# Fitting a helical minibinder to a putative pre-16S rRNA nuclease

This site asks a binder to cover hydrophobic side chains while accommodating the charged groups and exposed backbone scattered among them. Shielding carbon surface from water is generally favorable, but a polar group that loses water needs another partner. The target is a putative pre-16S rRNA nuclease from Gammaproteobacteria, and the binder is a helical protein of 69 residues. All structures and outcomes here are computed rather than measured, so read any effect on binding as a prediction.

Target sequence: MSKQANVVLSLDFGTKKIGVCIAETYTGQSSPLPVLKNDEHLFDNLDKIINEWLPNLCIIGKPKEMKENFEEAHRNFFKTFKERYEISISEVNEDFTSQAVSKEHKKQEYDSYSAALIFEEWFNQNNG

Starting binder: SRYPRDLVQRLVDLREDGPPMPEAEFRRRAERIAAEYPLTPAQQALFEQIKSRLAEYARERLRAWLAAQ

Co-folded model of the target and the binder:
């Protein structure tokens, strides 16, 4: 085995919905998945994604400004995520300068495009 | 159906190991390896992206190797 490739899960947390992207670290290719509602079925749906893809790493964006209830919800989600899945979590500081060219993609119905941008930021920082 | 943990690694190893090969040969071998895995439609979509990128790497590697001969 020459170089190691990993399958990663990129998440864009929101209080009402969560963007989901699956990516591969050798080529940098990614596939946004349908957004998940942040409701009582969230972790059942995440279970399905985790079982389908078996990611080695979860990447999250580090929010710059948050209201108190968003911060609590964000913290509680990832605490439950860590307890439920044995998957390492890595944070990336979002740099929207590289995303300016992709403004049209932010109009898409699925917030999962933002999860793909989070992965791309991580990928550029680790391979750039 | 699950995205097999080792499928991507086998494709990376195919690109990294052995002598350079033409893009068409890489695609044929990658398809053969992938046929061993029952992929969901979502997994198939990502696999096609990965395969295409690796095929580009294979073409570039062969071109570089030929220039060095």
């Amino acid at each position: 085995m020459s170089k190691q490739a990993n399958v990663v899960l990129s998440l864009d947390f929101g209080t009402k919905k969560i963007g989901v992207c699956i990516a591969e670290t050798y080529t940098g290719q990614s596939s946004p998945l349908p957004v998940l509602k942040n409701d009582e079925h969230l972790f059942d749906n995440l279970d399905k994604i985790i079982n389908e893809w078996l990611p080695n790493l979860c990447i999250i964006g580090k929010p710059k400004e948050m209201k108190e209830n968003f911060e609590e919800a964000h913290r509680n989600f990832f605490k439950t995520f860590k307890e439920r899945y044995e998957i390492s979590i890595s944070e990336v500081n979002e740099d929207f300068t590289s995303q300016a060219v992709s403004k049209e993609h932010k109009k898409q119905e699925y917030d999962s495009y933002s999860a793909a941008l989070i992965f791309e930021e991580w990928f550029n920082q680790n391979n750039g | 159906s699950r995205y097999p943990r080792d499928l991507v690694q086998r494709l990376v190893d195919l690109r990294e190991d052995g002598p350079p090969m033409p893009e068409a040969e890489f695609r044929r071998r990658a398809e053969r390896i992938a046929a061993e895995y029952p992929l969901t439609p979502a997994q198939q979509a990502l696999f096609e992206q990965i395969k295409s990128r690796l095929a580009e790497y294979a073409r570039e590697r062969l071109r570089a190797w030929l220039a060095a001969q």

The binder's helix 1 lies along the target's N-terminal segment and reaches target Tyr26. Helix 3 runs from target Glu52 and Trp53, across the strand carrying Gln29, to the same tyrosine. Each round mutates the reference, meaning the best design so far, and is compared with it.

## Around target Glu24 and Tyr26

Round 1 applies Y3N/I50H to the starting design. Binder Tyr3, in the opening loop, grazes target Trp53, while Ile50 on helix 3 rests against target Glu24 and Gln29. The variant ranks far worse and cannot be placed reliably on the target. A polar histidine ring may substitute poorly for isoleucine's compact hydrocarbon, though either mutation could be responsible.

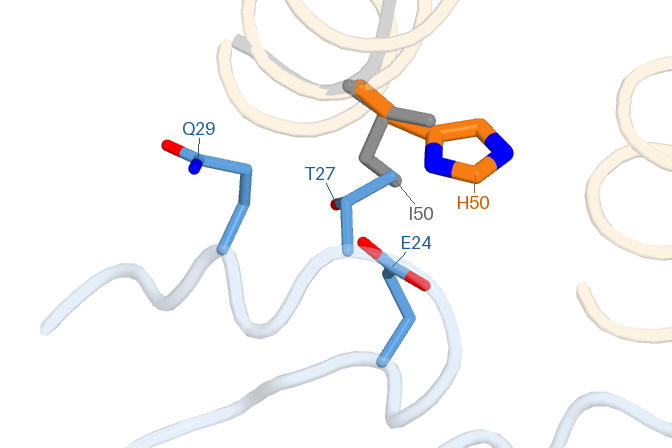
I50H beside target Glu24, Thr27 and Gln29, with the old side chain gray, the new one orange and target residues blue. Each close-up shows one of several predicted models, with close polar atoms joined by dashes; the discussion ignores those that don't recur across predictions.

Round 2 changes helix 1 with D13V/E16S. Binder Asp13 only brushes target Ser2 and Lys3, whereas Glu16 lies against target Lys3 and Tyr26 and hydrogen-bonds to the tyrosine. This pair also ranks far worse, with no dependable model of the complex. Serine is probably too short to keep that hydrogen bond, and both mutations remove negative charge near a target lysine.

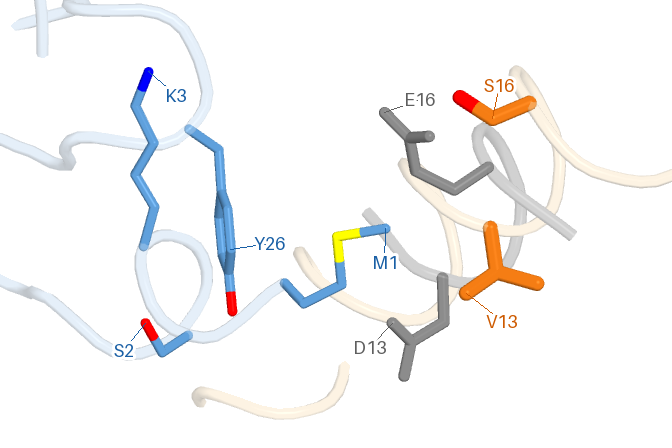
D13V/E16S with target Met1, Ser2, Lys3 and Tyr26.

In round 3, E16Q/L54F alters the same glutamate along with binder Leu54, which sits on helix 3 against target Tyr26 and Thr27. The result ranks far worse. Its binding geometry is uncertain, so contacts offer no explanation. Glutamine keeps glutamate's length without its charge, and phenylalanine might crowd the target loop.

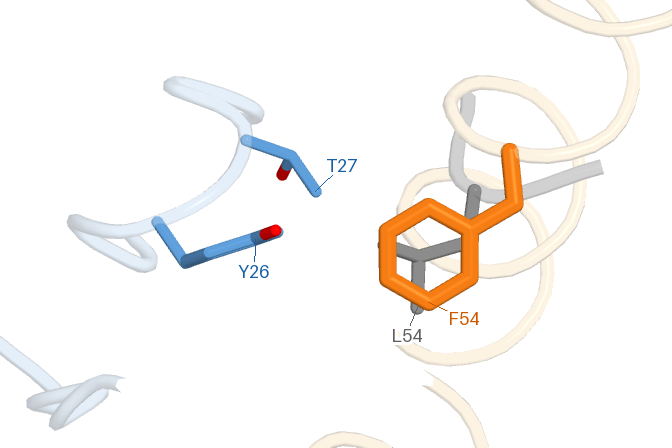
L54F near target Tyr26 and Thr27, with the variant overlaid on the reference pose.

Round 4, D13E/Y57R, lengthens the lightly engaged Asp13 and replaces binder Tyr57, a helix 3 residue touching target Tyr26. It ranks worse than the reference. Glu13 finds no lasting partner, and Arg57 merely skims target Tyr26 and Thr27. Reduced cover of the target tyrosine is a plausible cost, although contacts also shift elsewhere.

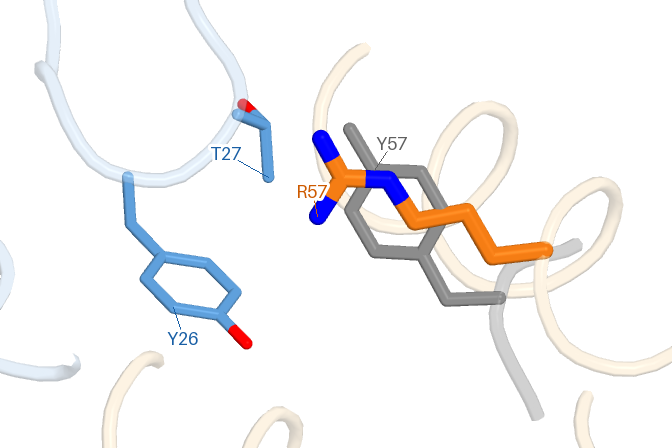
Y57R next to target Tyr26 and Thr27.

## Early helix 1 and the middle of helix 3

Round 5 introduces R5Y/Q9I on helix 1. Binder Arg5 leans on target Leu54, and Gln9 hydrogen-bonds to the backbone of target Lys3 and Ala5. The design ranks far worse, and no trustworthy arrangement emerges. Isoleucine's side chain cannot reproduce those hydrogen bonds, which may matter, but the arginine is lost at the same time.

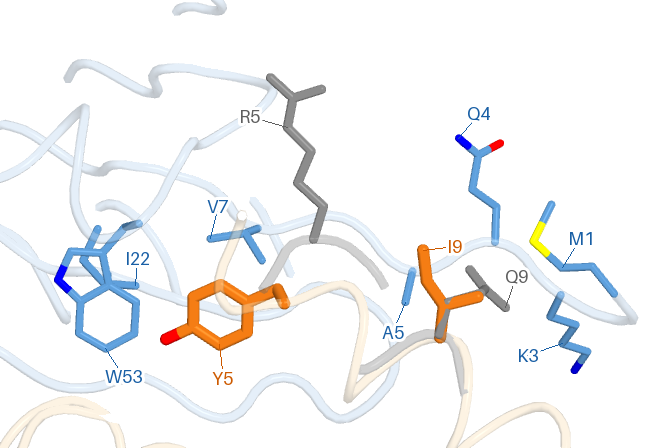
R5Y/Q9I overlaid on the reference pose, among target residues including Lys3, Ala5, Val7 and Trp53.

With D13K/I50K, round 6 puts lysines in place of binder Asp13, near target Ser2 and Lys3, and binder Ile50, against target Glu24 and Gln29. Again the variant ranks far worse. One might expect Lys50 to pair with Glu24, but there is no reliable pose to support that. Partly burying a charge may be costly, and Lys13 could also repel target Lys3.

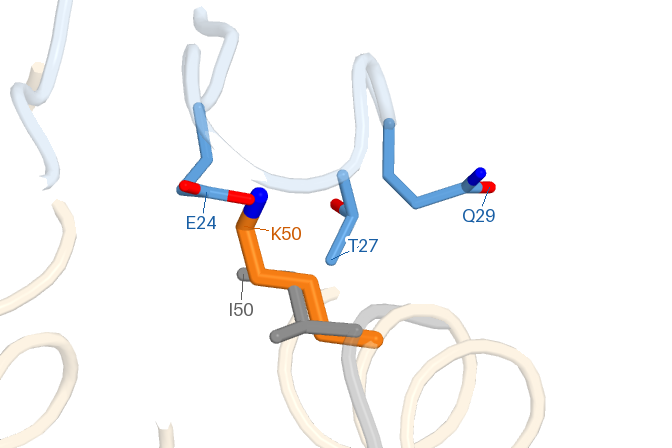
I50K superimposed on the reference pose, with target Glu24, Thr27 and Gln29.

Round 7, I50T/R53Y, changes that isoleucine and binder Arg53, which lies a turn away against target Thr27 and Gln29. This combination ranks worse. Thr50 hydrogen-bonds to target Glu24 and Tyr53 keeps the arginine's partners, but helix 1 loses contacts with target Ala5, Glu24 and Leu54. The new hydrogen bond apparently does not repay what is lost.

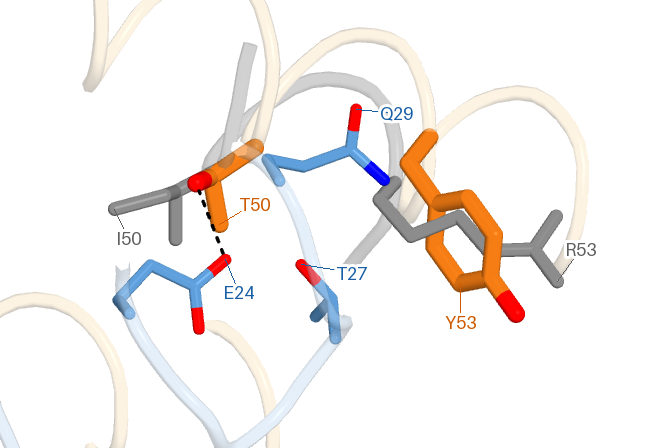
I50T/R53Y facing target Glu24, Thr27 and Gln29.

Round 8 tests D13Q/L46H. Binder Asp13 is peripheral, while Leu46 on helix 3 nestles among target Gln29, Ser30, Ser31 and Trp53. The pair ranks far worse, leaving the starting design as the reference. The variant's placement is unresolved, but an enclosed position beside tryptophan plausibly suits leucine better than a ring whose nitrogens need partners.

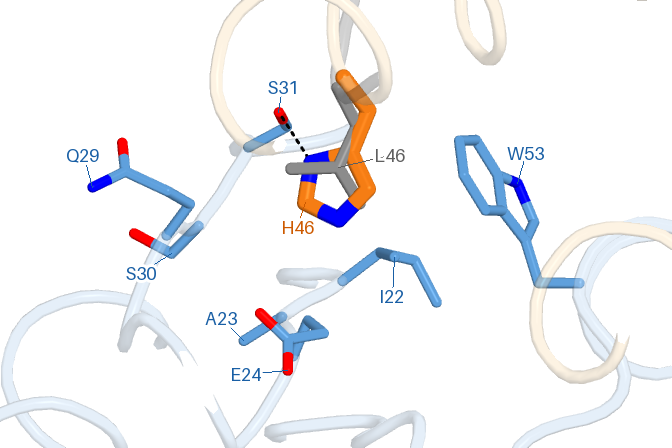
L46H among target residues including Ile22, Gln29, Ser30, Ser31 and Trp53.

## The helix flanks and the opening loop

Round 9 brings V12I/Q49L. Binder Val12 on helix 1 touches target Tyr26. On helix 3, Gln49 lies against target Gln29 and hydrogen-bonds to it and to the Ser30 backbone. The variant ranks better and becomes the reference.

Ile12 now reaches target Ala5 as well as Tyr26, while Leu49 stays against Gln29 and hydrogen-bonds to it through its own backbone. Binder Arg2, Arg5 and Arg53 also gain hydrogen bonds. Isoleucine's extra carbon may fill a small gap, and leucine is easier to remove from water than glutamine, but their contributions cannot be separated.

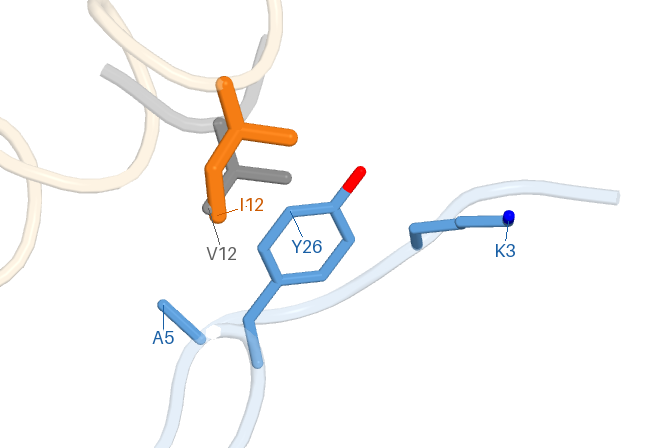
V12I with target Lys3, Ala5 and Tyr26.

In round 10, A42I/Y57L acts at both ends of helix 3's contact surface. Binder Ala42 has only glancing contact with target Leu33, Glu52 and Trp53, and Tyr57 meets target Tyr26. Against the new reference, it ranks worse. Ile42 settles against Leu33 and Trp53, but Leu57 has no persistent contact, and some of the recently gained hydrogen bonds disappear. Branched leucine may lack the reach to cover Tyr26.

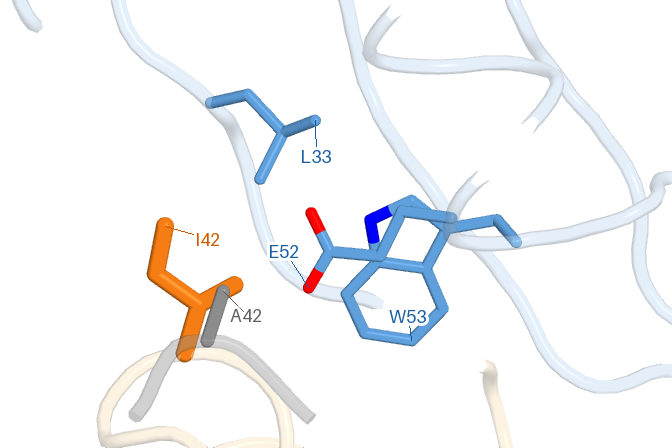
A42I beside target Leu33, Glu52 and Trp53.

Round 11 makes Y3T/Y57M. In the current reference, binder Tyr3 contacts target Val7 and Trp53 and shares a backbone hydrogen bond with Glu52, while binder Tyr57 still meets target Tyr26. This design ranks better, so both mutations are carried forward alongside V12I/Q49L.

Thr3 rests on target Leu54, and Met57 keeps the Tyr26 contact. Binder Pro4 gains target Trp53 and binder Arg5 gains target Ala5 and Val7, although binder Arg2 loses contacts. The smaller threonine may let the start of helix 1 settle closer, while flexible methionine seems to fit where leucine and arginine do not. Neither mutation is tested alone.

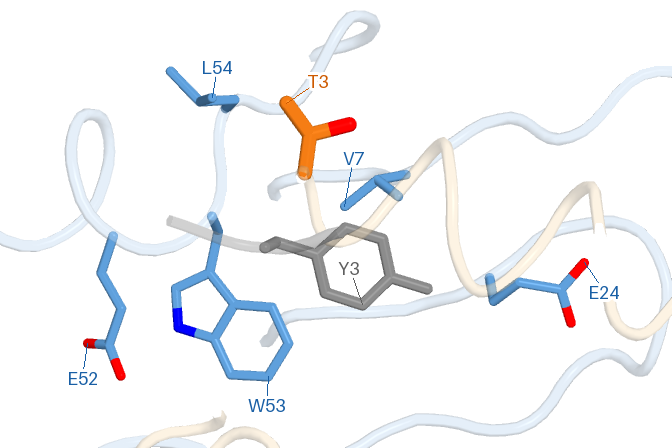
Y3T with target Val7, Glu24, Glu52, Trp53 and Leu54.

## Along the target's N-terminal segment

Round 12, R5W/I50Y, replaces binder Arg5, now lying along target Ala5, Val7 and Asn56, and binder Ile50, still against target Glu24 and Gln29. It ranks far worse, without a credible docked structure. Both large, rigid rings may be hard to accommodate. Every replacement of Ile50 so far accompanies a setback, though always with a second mutation.

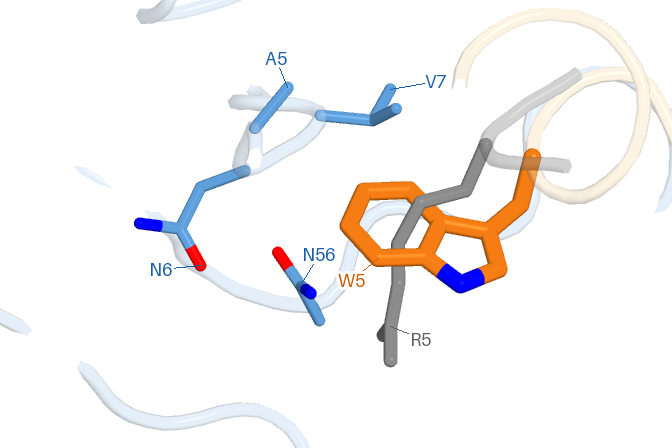
R5W near target Ala5, Asn6, Val7 and Asn56.

Next, round 13 makes Q9M/A42Y. Binder Gln9 touches target Ala5 and hydrogen-bonds to the Lys3 and Ala5 backbone, while binder Ala42 sits at the fringe of target Glu52 and Trp53. The mutant ranks far worse. Met9 retains the Ala5 contact without the hydrogen bonds, Tyr42 reaches target Leu33 and Pro34, and binder Arg5 and Val8 lose touch with Ala5. Glutamine's amide may hold helix 1 in register, though the added tyrosine could also shift the binder.

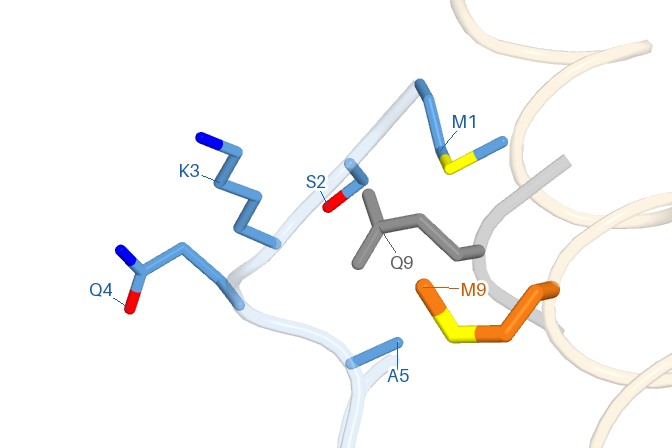
Q9M alongside target Met1 through Ala5.

Round 14 restores two starting residues with I12V/L49Q. Binder Ile12 currently spans target Lys3, Ala5 and Tyr26, and binder Leu49 covers target Gln29. The reversal ranks far worse. Val12 keeps only Tyr26, and neighboring helix 1 contacts fall away, even as Gln49 recovers its hydrogen bonds to target Gln29 and Ser30. Together with round 9, this suggests that the pair's hydrophobic fit is worth more than those bonds.

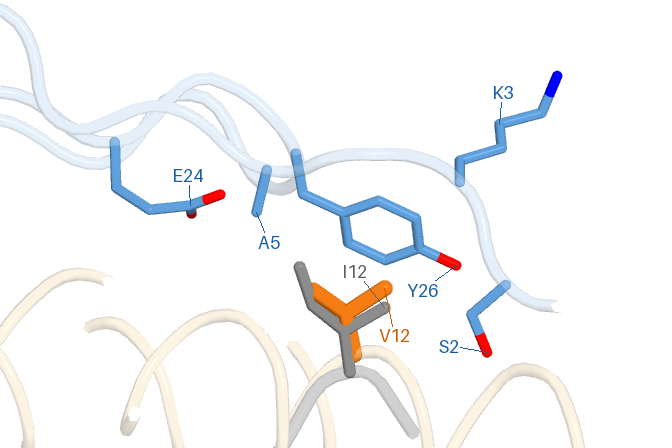
I12V with target Ser2, Lys3, Ala5, Glu24 and Tyr26.

In round 15, T3S/D17H trims binder Thr3, which touches target Leu54, and replaces Asp17 on helix 1, which now has no stable partner. The variant ranks about the same, and the reference stays. Ser3 makes only faint contact with target Leu54, and His17 remains unengaged. Threonine's methyl group and aspartate's charge appear to matter little here.

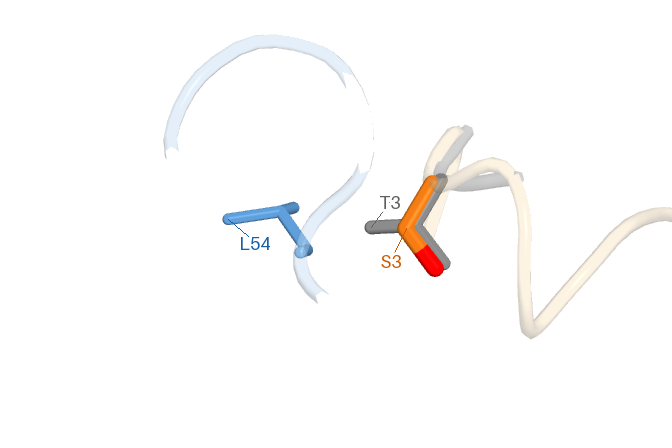
T3S next to target Leu54.

Round 16 applies Q9F/I12Q, replacing the binder's amide at the target Lys3 and Ala5 backbone and its isoleucine between those residues and Tyr26. The result ranks worse. Phe9 lies against target Gln4 and Ala5 without the hydrogen bonds, Gln12 touches only Tyr26, and binder Met57 loses that tyrosine. The likely difficulty is mismatched chemistry, with a nonpolar ring facing backbone and an amide occupying a hydrophobic spot.

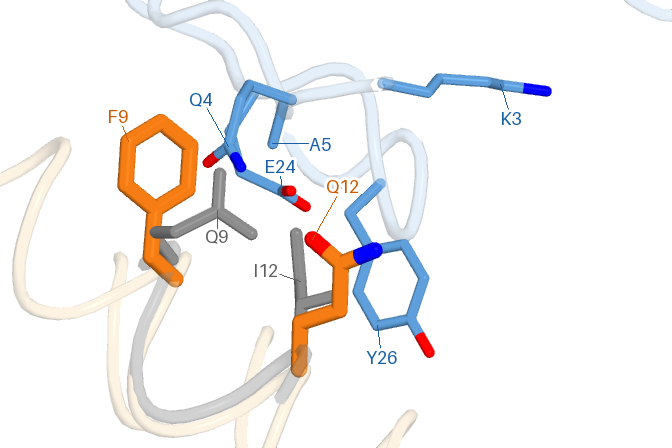
Q9F/I12Q with target Lys3, Gln4, Ala5, Glu24 and Tyr26.

## The interface as a whole

The best design is the one from round 11. It carries Y3T/V12I/Q49L/Y57M and ranks far better than the start, with a confidently predicted interface.

Final binder: SRTPRDLVQRLIDLREDGPPMPEAEFRRRAERIAAEYPLTPAQQALFELIKSRLAEMARERLRAWLAAQ

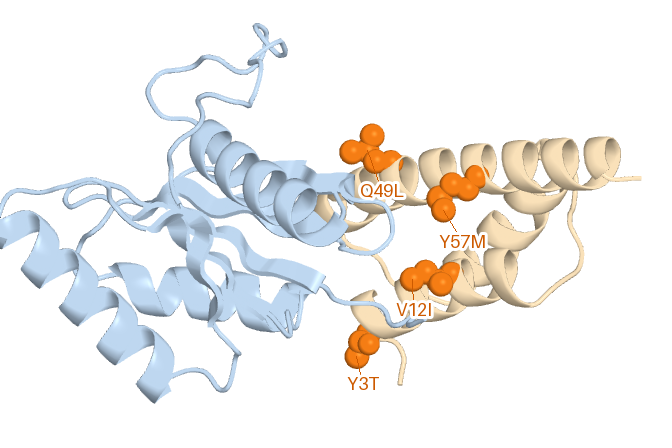
The final complex, with the target pale blue, the binder pale orange and the Y3T/V12I/Q49L/Y57M side chains as orange spheres.

The predictions favor medium-sized hydrophobic side chains supported by well-placed polar groups, although paired mutations make each assignment an inference. On helix 1, they favor flexible Arg5 along target Ala5 and Val7, Gln9's amide at the target backbone, Ile12 between target Ala5 and Tyr26, and Glu16 beside target Lys3 and Tyr26. In the opening loop, a small threonine or serine suffices at position 3.

On helix 3, they favor aliphatic Leu46, Leu49 and Ile50 over the target's strands, with binder Leu54 and Met57 against target Tyr26. Binder Thr40 and Gln43 hydrogen-bond to target Glu52 in the model, but their importance is untested.

The predictions argue against polar or charged residues at binder positions 46 and 50, large rings at 5, 50 and 54, leucine or arginine at 57, and removal of the amide at 9 or the carboxylate at 16. Extra bulk at 42 adds contacts but appears only in designs that rank worse, so weigh any new contact against what the rest of the interface gives up.